Side-chain preferences of a nanobody modelled against a NarL-family response regulator

The starting design was a 123-residue nanobody that lay along a strand of its target, a NarL-family DNA-binding response regulator from Anoxybacillus with a truncated N-terminal REC domain. All structures and effects on binding described here were computed rather than measured, and they may be mistaken.

Target sequence: MLNQHHGYEYIYSISFDILIMHIPILDTKTLEWVRRSKRQSPIIHFILICPCYYPAVVSTAYEAGVSAIVTSEIFKTQFPNILQQVANGQTLFLIEQQPPLCKLNDTEIRILQMVSNDFTNRQISEKLNISKRTVERHLSSCFEKLGAHSRAGAIAAAMRLKLIE

Starting nanobody: DVQLVESGGGLVQPGGSLRLSCAASGFTFSIKLMGWFRQAPGKEREFIGAININKNLLFYAVSVKGRFTISRDNSKNTLYLQMNSLRPEDTAVYYCAATRRDFASEDFEYAYWGQGTLVTVSS

Predicted starting complex, target first:
Amino acid sequence: MLNQHHGYEYIYSISFDILIMHIPILDTKTLEWVRRSKRQSPIIHFILICPCYYPAVVSTAYEAGVSAIVTSEIFKTQFPNILQQVANGQTLFLIEQQPPLCKLNDTEIRILQMVSNDFTNRQISEKLNISKRTVERHLSSCFEKLGAHSRAGAIAAAMRLKLIE
Amino acid sequence: DVQLVESGGGLVQPGGSLRLSCAASGFTFSIKLMGWFRQAPGKEREFIGAININKNLLFYAVSVKGRFTISRDNSKNTLYLQMNSLRPEDTAVYYCAATRRDFASEDFEYAYWGQGTLVTVSS
Repeated sequence: MLNQHHGYEYIYSISFDILIMHIPILDTKTLEWVRRSKRQSPIIHFILICPCYYPAVVSTAYEAGVSAIVTSEIFKTQFPNILQQVANGQTLFLIEQQPPLCKLNDTEIRILQMVSNDFTNRQISEKLNISKRTVERHLSSCFEKLGAHSRAGAIAAAMRLKLIE
Repeated sequence: DVQLVESGGGLVQPGGSLRLSCAASGFTFSIKLMGWFRQAPGKEREFIGAININKNLLFYAVSVKGRFTISRDNSKNTLYLQMNSLRPEDTAVYYCAATRRDFASEDFEYAYWGQGTLVTVSS
């Protein structure tokens, strides 16, 4: 188990090349690092211990070469089974429907709903009686949490997650 | 046209086990993901887990990992849900669902649904 200089913990199995990383928040920077590492050492299976992510990033995690995303509690209680599944070539993603750390707040959901109804940032600002700058800050937070790169992408992700109508 | 038929529901005591089956038929070659949902009375439909037919990929809800196991018989287009250490909270109608998507954990992402099979966990 390595010290977390980069927010990671590592465990190697002598019988199988498995890298276990503790990831507080799964983001694109982490997945890009995994992708580069897989190119350099394709034999390594990456298991991410992550308490919080939206399902929208699952396709990116799979394409980066992640073998499993699990929670700390599940890993501690079931690691022999998880290791065996990964060693057998199984990819395993645990889904937390409402992770507390990355949950959109009520204001963010209201703003996304208004965006989906074709409101401009100015109209949202006026309707909610907040500054346009504040609307933009909330939208940036939504984009980061949803893994979105555009308004359309954020709306699509939020609709898929039933966060808005 | 894809048809999904669940079977294996019933009454079981707490701590018991039950295995559900879901047979898929019709134009199933385009299906990429098959999974299980459940709905308890008065509750929203809850994702249990799914298997991607072509990517050797499993999804599980955190709440059921370790107690429930999803598997598939490739030769029969049949999905299974093995449920162990059952609790009264597991009482629900269990649904099989399928989608052409490679990655899906929300009910609105699944296009095809079975009629459901009732599981009752009671003393």

Numbering is sequential along each chain and follows no antibody scheme. The nanobody's Asn56, Leu58, Tyr60 and Val62, running from CDR2 into the framework, made backbone hydrogen bonds with target Thr91, Phe93 and Ile95, much as neighbouring strands do in a sheet. Binder Leu57, Phe59 and Phe103 covered a largely hydrophobic surface formed by that strand and the target helix bearing Val58 and Tyr62. The framework's Phe47 and Lys65 added further contacts.

The first step changed phenylalanine 108 to alanine in CDR3, where the ring had no steady contact with the target. The modelled interface deteriorated, and the starting design remained the current lead. Alanine made no lasting contact either, so the contacts do not explain the loss, though the ring may have helped support the loop.

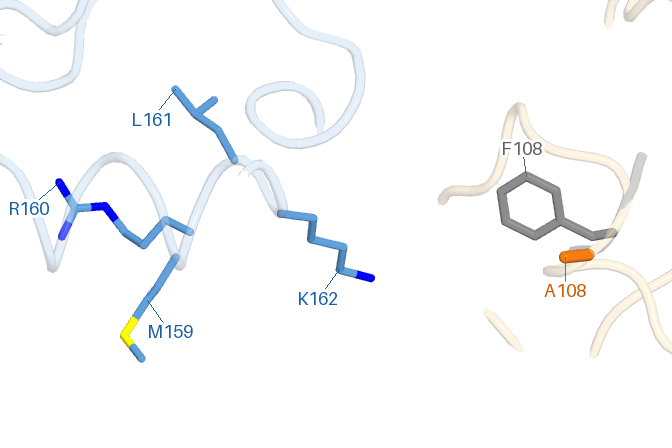
Phenylalanine 108 to alanine, with the old side chain in gray, the new one in orange and target Met159, Arg160, Leu161 and Lys162 in blue. Dashes in these pictures mark polar contacts in a single prediction; some don't hold up in repeat predictions, and the text doesn't count them.

Next came leucine 57 to isoleucine in CDR2. The leucine rested against target Tyr62, Thr91 and Phe93. This edit made the modelled interface much worse, and the variant could not be placed reliably. The two side chains are equal in size, so the likely trouble was shape: isoleucine branches closer to the backbone and may have crowded the paired strands.

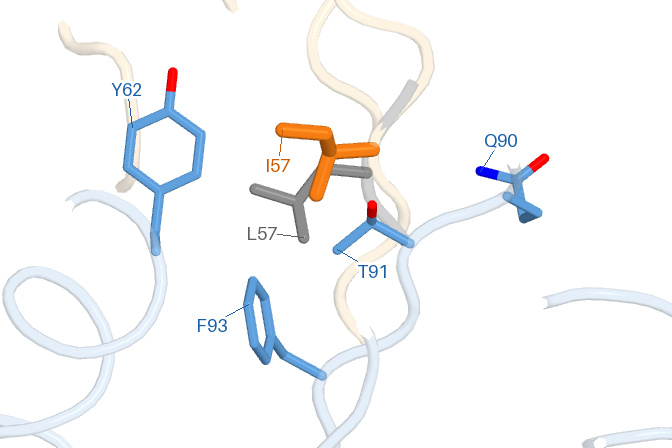
Leucine 57 to isoleucine, beside target Tyr62, Gln90, Thr91 and Phe93.

In CDR3, phenylalanine 103 to tryptophan enlarged a ring that lay on target Ser59 and Tyr62. The modelled interface deteriorated sharply. No dependable pose emerged, perhaps because the larger indole was hard to accommodate against the helix.

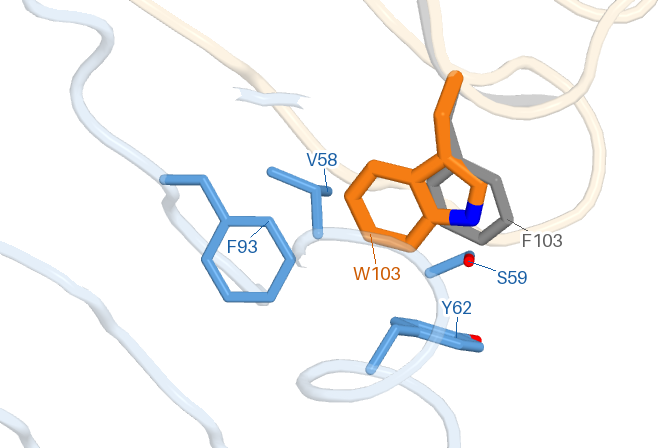
Phenylalanine 103 to tryptophan, laid onto the earlier design's pose, with target Val58, Ser59, Tyr62 and Phe93.

The following step took asparagine 56 to serine in CDR2. Besides pairing with target Thr91, the asparagine touched Gln90 and hydrogen-bonded to it and to the backbone of Gly89. The modelled interface improved, and this variant became the current lead. Serine kept only the backbone bond to Thr91, while binder Lys55 left target Tyr62 and gained a backbone hydrogen bond to Gln90. A smaller residue may have let the turn settle more comfortably, outweighing the bonds it gave up.

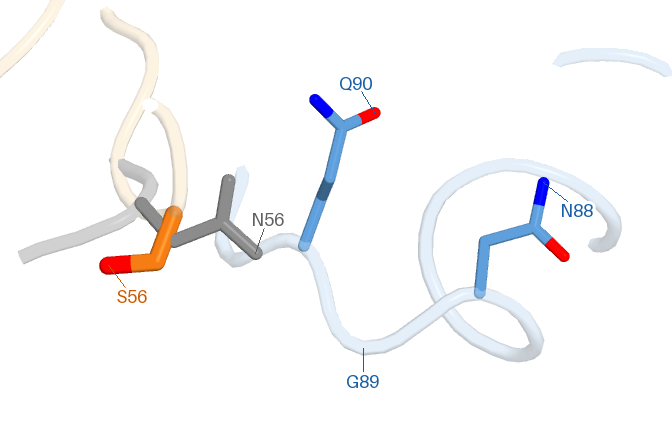
Asparagine 56 to serine, near target Asn88, Gly89 and Gln90.

With Ser56 carried forward, serine 105 to phenylalanine altered a CDR3 residue that touched only target Ile95. The result was an improvement in the modelled interface, and the current lead now held both edits. The ring lay against target Pro55, Val58 and Ile95, and the residue's backbone hydrogen-bonded to Gln97. It probably helped by covering nonpolar surface between helix and strand that serine was too short to reach.

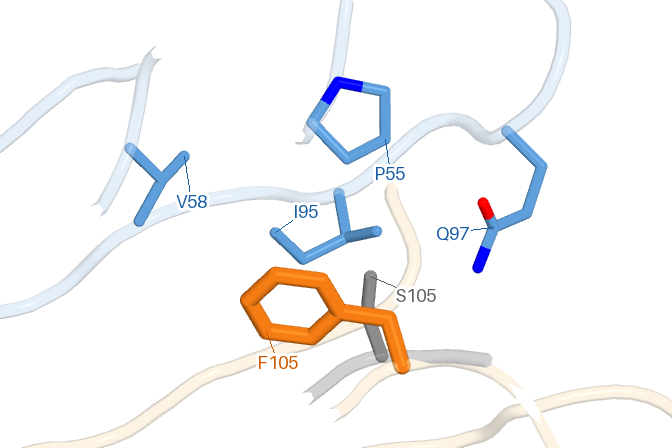
Serine 105 to phenylalanine, with target Pro55, Val58, Ile95 and Gln97.

Phenylalanine 105 to tyrosine then added a hydroxyl to the ring lying on target Pro55, Val58 and Ile95. The modelled interface deteriorated. Tyrosine kept Pro55 and Ile95 and hydrogen-bonded to the Pro55 backbone, but lost Val58 and Gln97. Binder Phe59 and Phe103 also came off target Val58, and binder Lys65 lost a hydrogen bond it had by then formed with Asn81. Making room for the hydroxyl may have displaced the whole aromatic cluster.

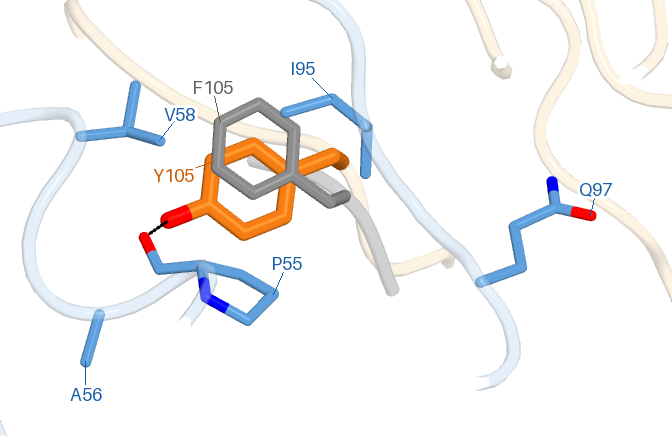
Phenylalanine 105 to tyrosine, with target Pro55, Ala56, Val58, Ile95 and Gln97.

Back in CDR2, leucine 58 to asparagine replaced a residue that leaned on target Gln90 and paired through its backbone with Thr91 and Phe93. The modelled interface was poorer than the current lead's. Asparagine preserved the pairing, added a hydrogen bond to the Thr91 backbone and touched Leu92 instead of Gln90. Elsewhere, binder Phe47 and Val62 gained contacts with target Gln97 and Thr71, while binder Lys65 and Phe103 lost theirs with target Asn81 and Val58. The new bond may not have repaid the cost of taking an amide out of water.

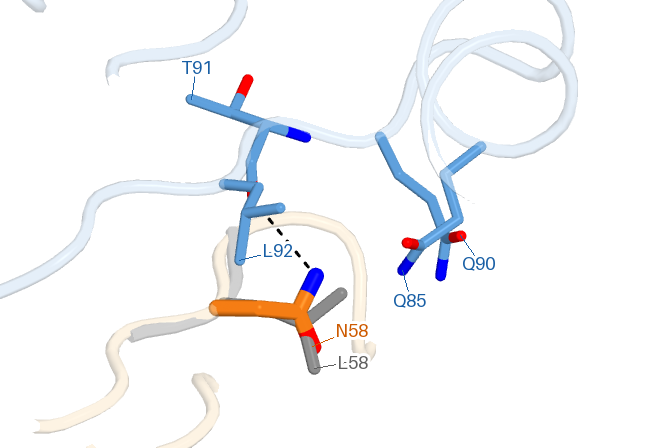
Leucine 58 to asparagine, alongside target Gln85, Gln90, Thr91 and Leu92.

Lysine 55 to glutamine removed a charge from a CDR2 residue whose one contact was a backbone hydrogen bond to target Gln90. The modelled interface was essentially unchanged, and the current lead kept its lysine. Glutamine made the same bond, which suggests that the backbone mattered more here than the charge.

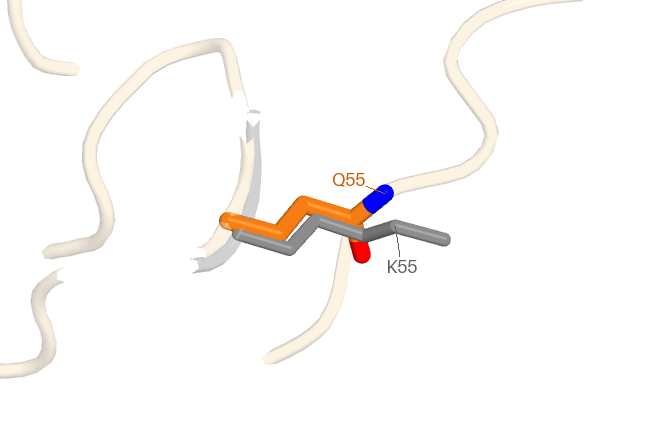
Lysine 55 to glutamine, with no target residue near enough to be drawn.

Phenylalanine 105 to histidine exchanged the ring spanning target Pro55, Val58 and Ile95 for a smaller, more polar one. A deterioration of the modelled interface followed. Histidine reached only Ile95, and binder Leu58 lost touch with target Gln90. Aromatic character alone was apparently not enough for this nonpolar patch.

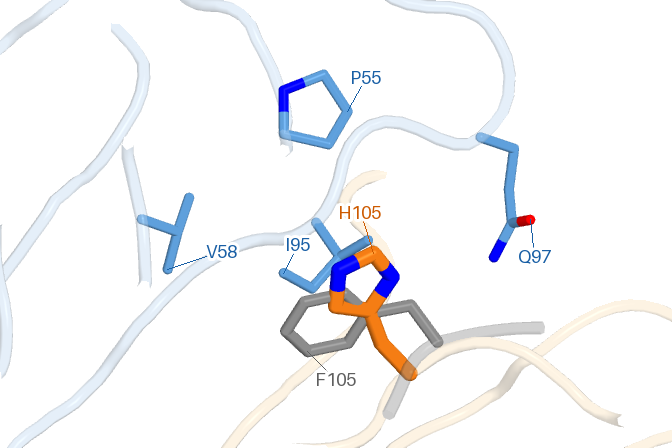
Phenylalanine 105 to histidine, with target Pro55, Val58, Ile95 and Gln97.

Serine 56 to isoleucine changed the CDR2 residue that met the target only through its backbone bond to Thr91. The modelled interface deteriorated greatly. That bond survived, so the contacts offer no explanation. A bulky, branched side chain may have strained the turn, which would agree with serine also outranking the larger asparagine.

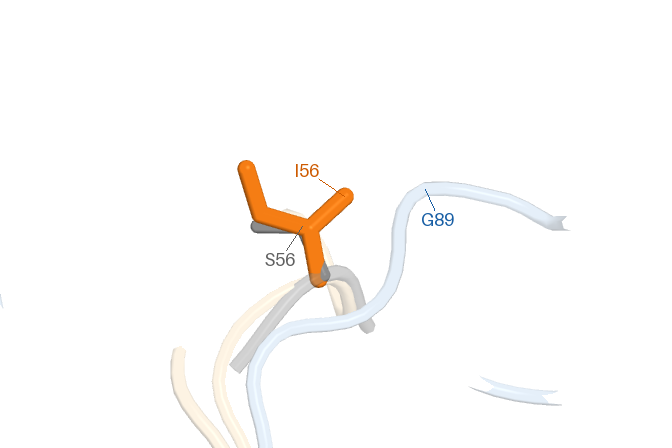
Serine 56 to isoleucine, next to target Gly89.

Phenylalanine 103 to tryptophan was then tried in the current lead, where the phenyl ring touched target Val58 as well as Ser59 and Tyr62. The modelled interface worsened, though by less than when this edit was made in the starting design. Tryptophan held all three contacts, but binder Phe59 lost target Val58. Both results fit the idea that the indole was too large to sit easily among its neighbours.

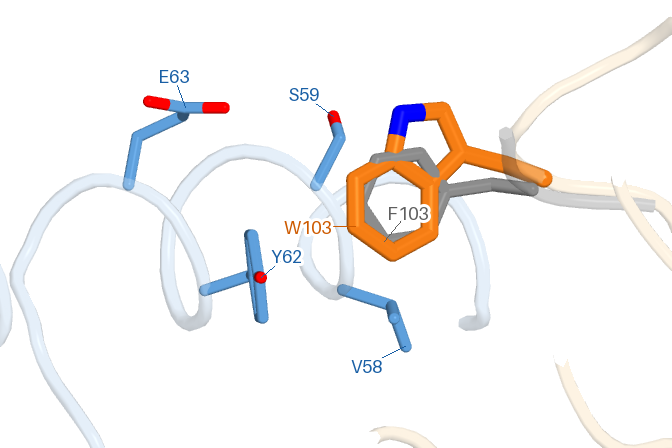
Phenylalanine 103 to tryptophan, with target Val58, Ser59, Tyr62 and Glu63.

Another step, phenylalanine 105 to arginine, put a long, charged side chain where the ring met target Pro55, Val58 and Ile95. There was a large deterioration in the modelled interface, and the nanobody's position became uncertain. Those nonpolar residues presumably offered the charge little in exchange for the water it would lose.

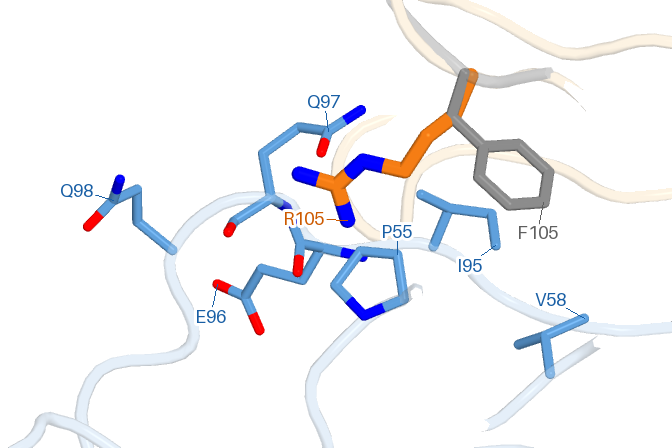
Phenylalanine 105 to arginine, laid onto the earlier design's pose, with target Pro55, Val58, Ile95, Glu96, Gln97 and Gln98.

Phenylalanine 105 to leucine substituted an aliphatic group for the ring on target Pro55, Val58 and Ile95. The modelled interface deteriorated. Leucine retained Pro55 and Ile95 but missed Val58 and the bond to Gln97. Binder Val62 gained target Thr71, whereas binder Leu58 and Phe59 lost target Gln90 and Val58, respectively. Leucine seemed to have suitable chemistry without the breadth to span the patch.

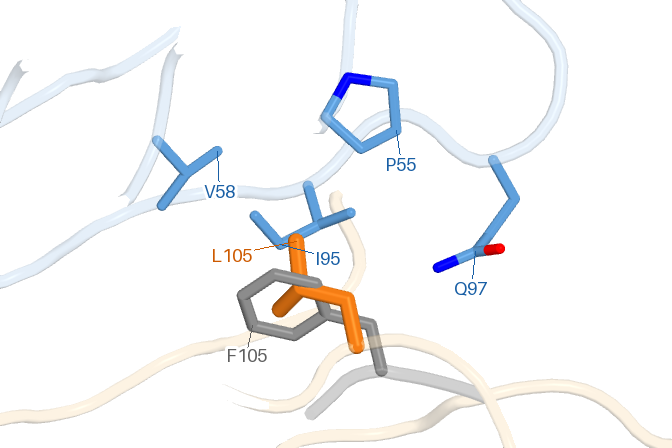
Phenylalanine 105 to leucine, with target Pro55, Val58, Ile95 and Gln97.

With phenylalanine 105 to glycine, the residue touching target Pro55, Val58 and Ile95 was reduced to its backbone. The modelled interface became far worse, and no trustworthy pose was obtained. Beyond giving up the packing, glycine may have left CDR3 too flexible.

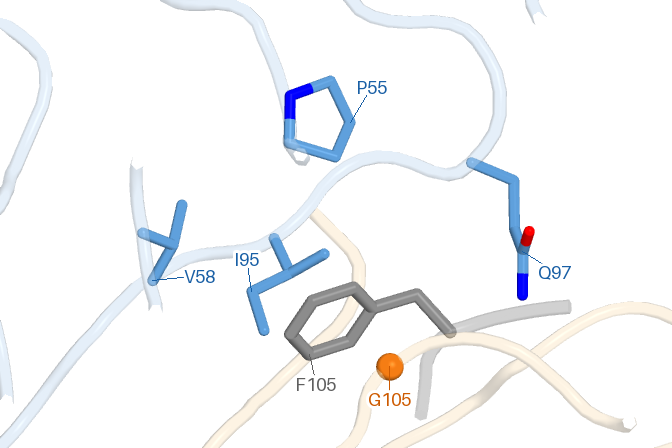
Phenylalanine 105 to glycine, with target Pro55, Val58, Ile95 and Gln97.

In CDR2, phenylalanine 59 to tryptophan widened a ring seated among target Val58, Phe93 and Ile95. The modelled interface deteriorated severely, leaving no reliable placement from which to read contacts. This site between helix and strand probably had little room for a second ring.

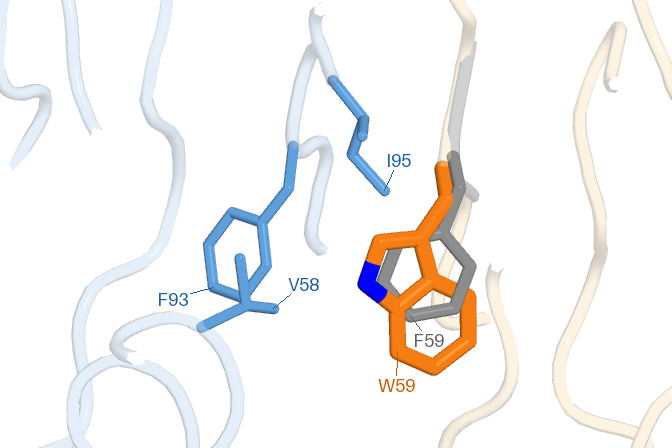
Phenylalanine 59 to tryptophan, among target Val58, Phe93 and Ile95.

Leucine 57 to tyrosine introduced an aromatic side chain where the leucine met target Tyr62, Thr91 and Phe93. The modelled interface fell far below that of the current lead, and the complex could not be predicted with confidence. Together with the isoleucine result, this suggested a site sensitive to both size and branching.

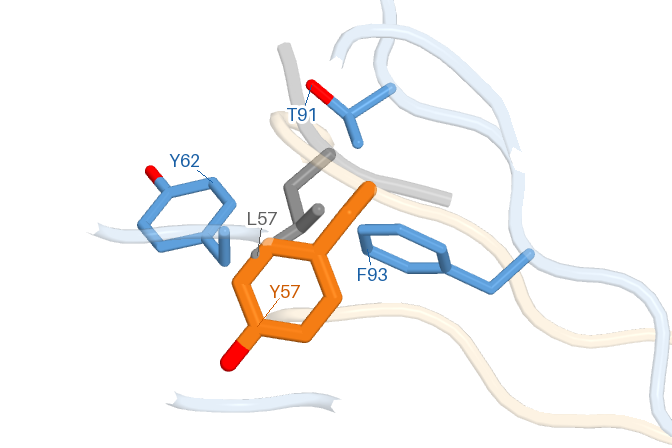
Leucine 57 to tyrosine, beside target Tyr62, Thr91 and Phe93.

Phenylalanine 105 to alanine put a methyl group in place of the side chain covering target Pro55, Val58 and Ile95. The modelled interface deteriorated. Alanine touched only Ile95, and although binder Val62 picked up target Thr71, binder Leu58 and Phe59 came away from target Gln90 and Val58. Like serine, alanine was probably too short to bridge strand and helix.

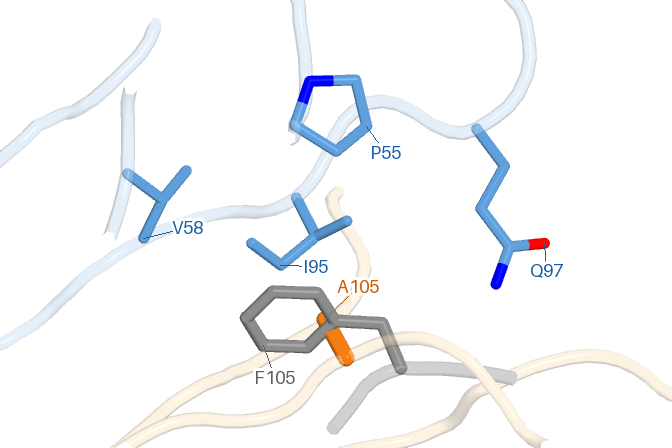
Phenylalanine 105 to alanine, with target Pro55, Val58, Ile95 and Gln97.

The highest-ranked design in the series carried two edits, asparagine 56 to serine and serine 105 to phenylalanine. Its modelled interface was much improved over the start and was predicted with confidence. In this complex, binder Phe108 also rested against target Arg160.

Final nanobody: DVQLVESGGGLVQPGGSLRLSCAASGFTFSIKLMGWFRQAPGKEREFIGAININKSLLFYAVSVKGRFTISRDNSKNTLYLQMNSLRPEDTAVYYCAATRRDFAFEDFEYAYWGQGTLVTVSS

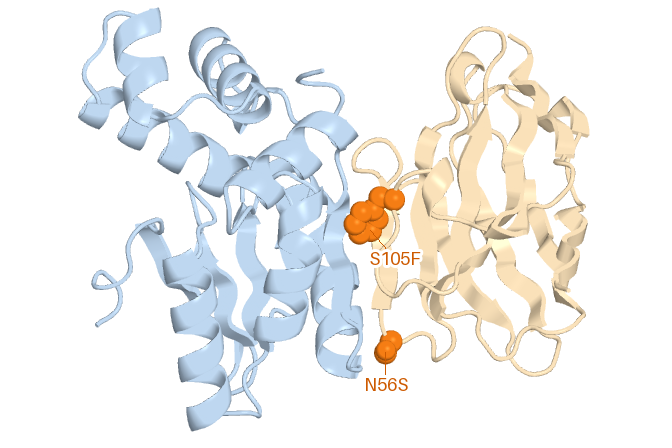
The whole final complex, with the target in pale blue, the binder in pale orange and the side chains that differ from the start as orange spheres.

Against this target, the predictions favor a binder that pairs its backbone with the strand from Thr91 to Ile95 and covers the adjoining hydrophobic surface with closely fitted side chains. In this nanobody, positions 56, 58, 60 and 62 supplied the pairing, while leucine at 57 and phenylalanines at 59, 103 and 105 supplied the cover. The predictions also favor a small serine at binder position 56, leucine over asparagine at 58 and phenylalanine over alanine at 108, with lysine and glutamine about equal at 55. They argue against tryptophan at 59 or 103, isoleucine at 56 or 57, and tyrosine at 57. At 105 they prefer a plain phenyl ring across target Pro55, Val58 and Ile95 to every smaller or more polar alternative tried, with arginine and glycine especially to be avoided.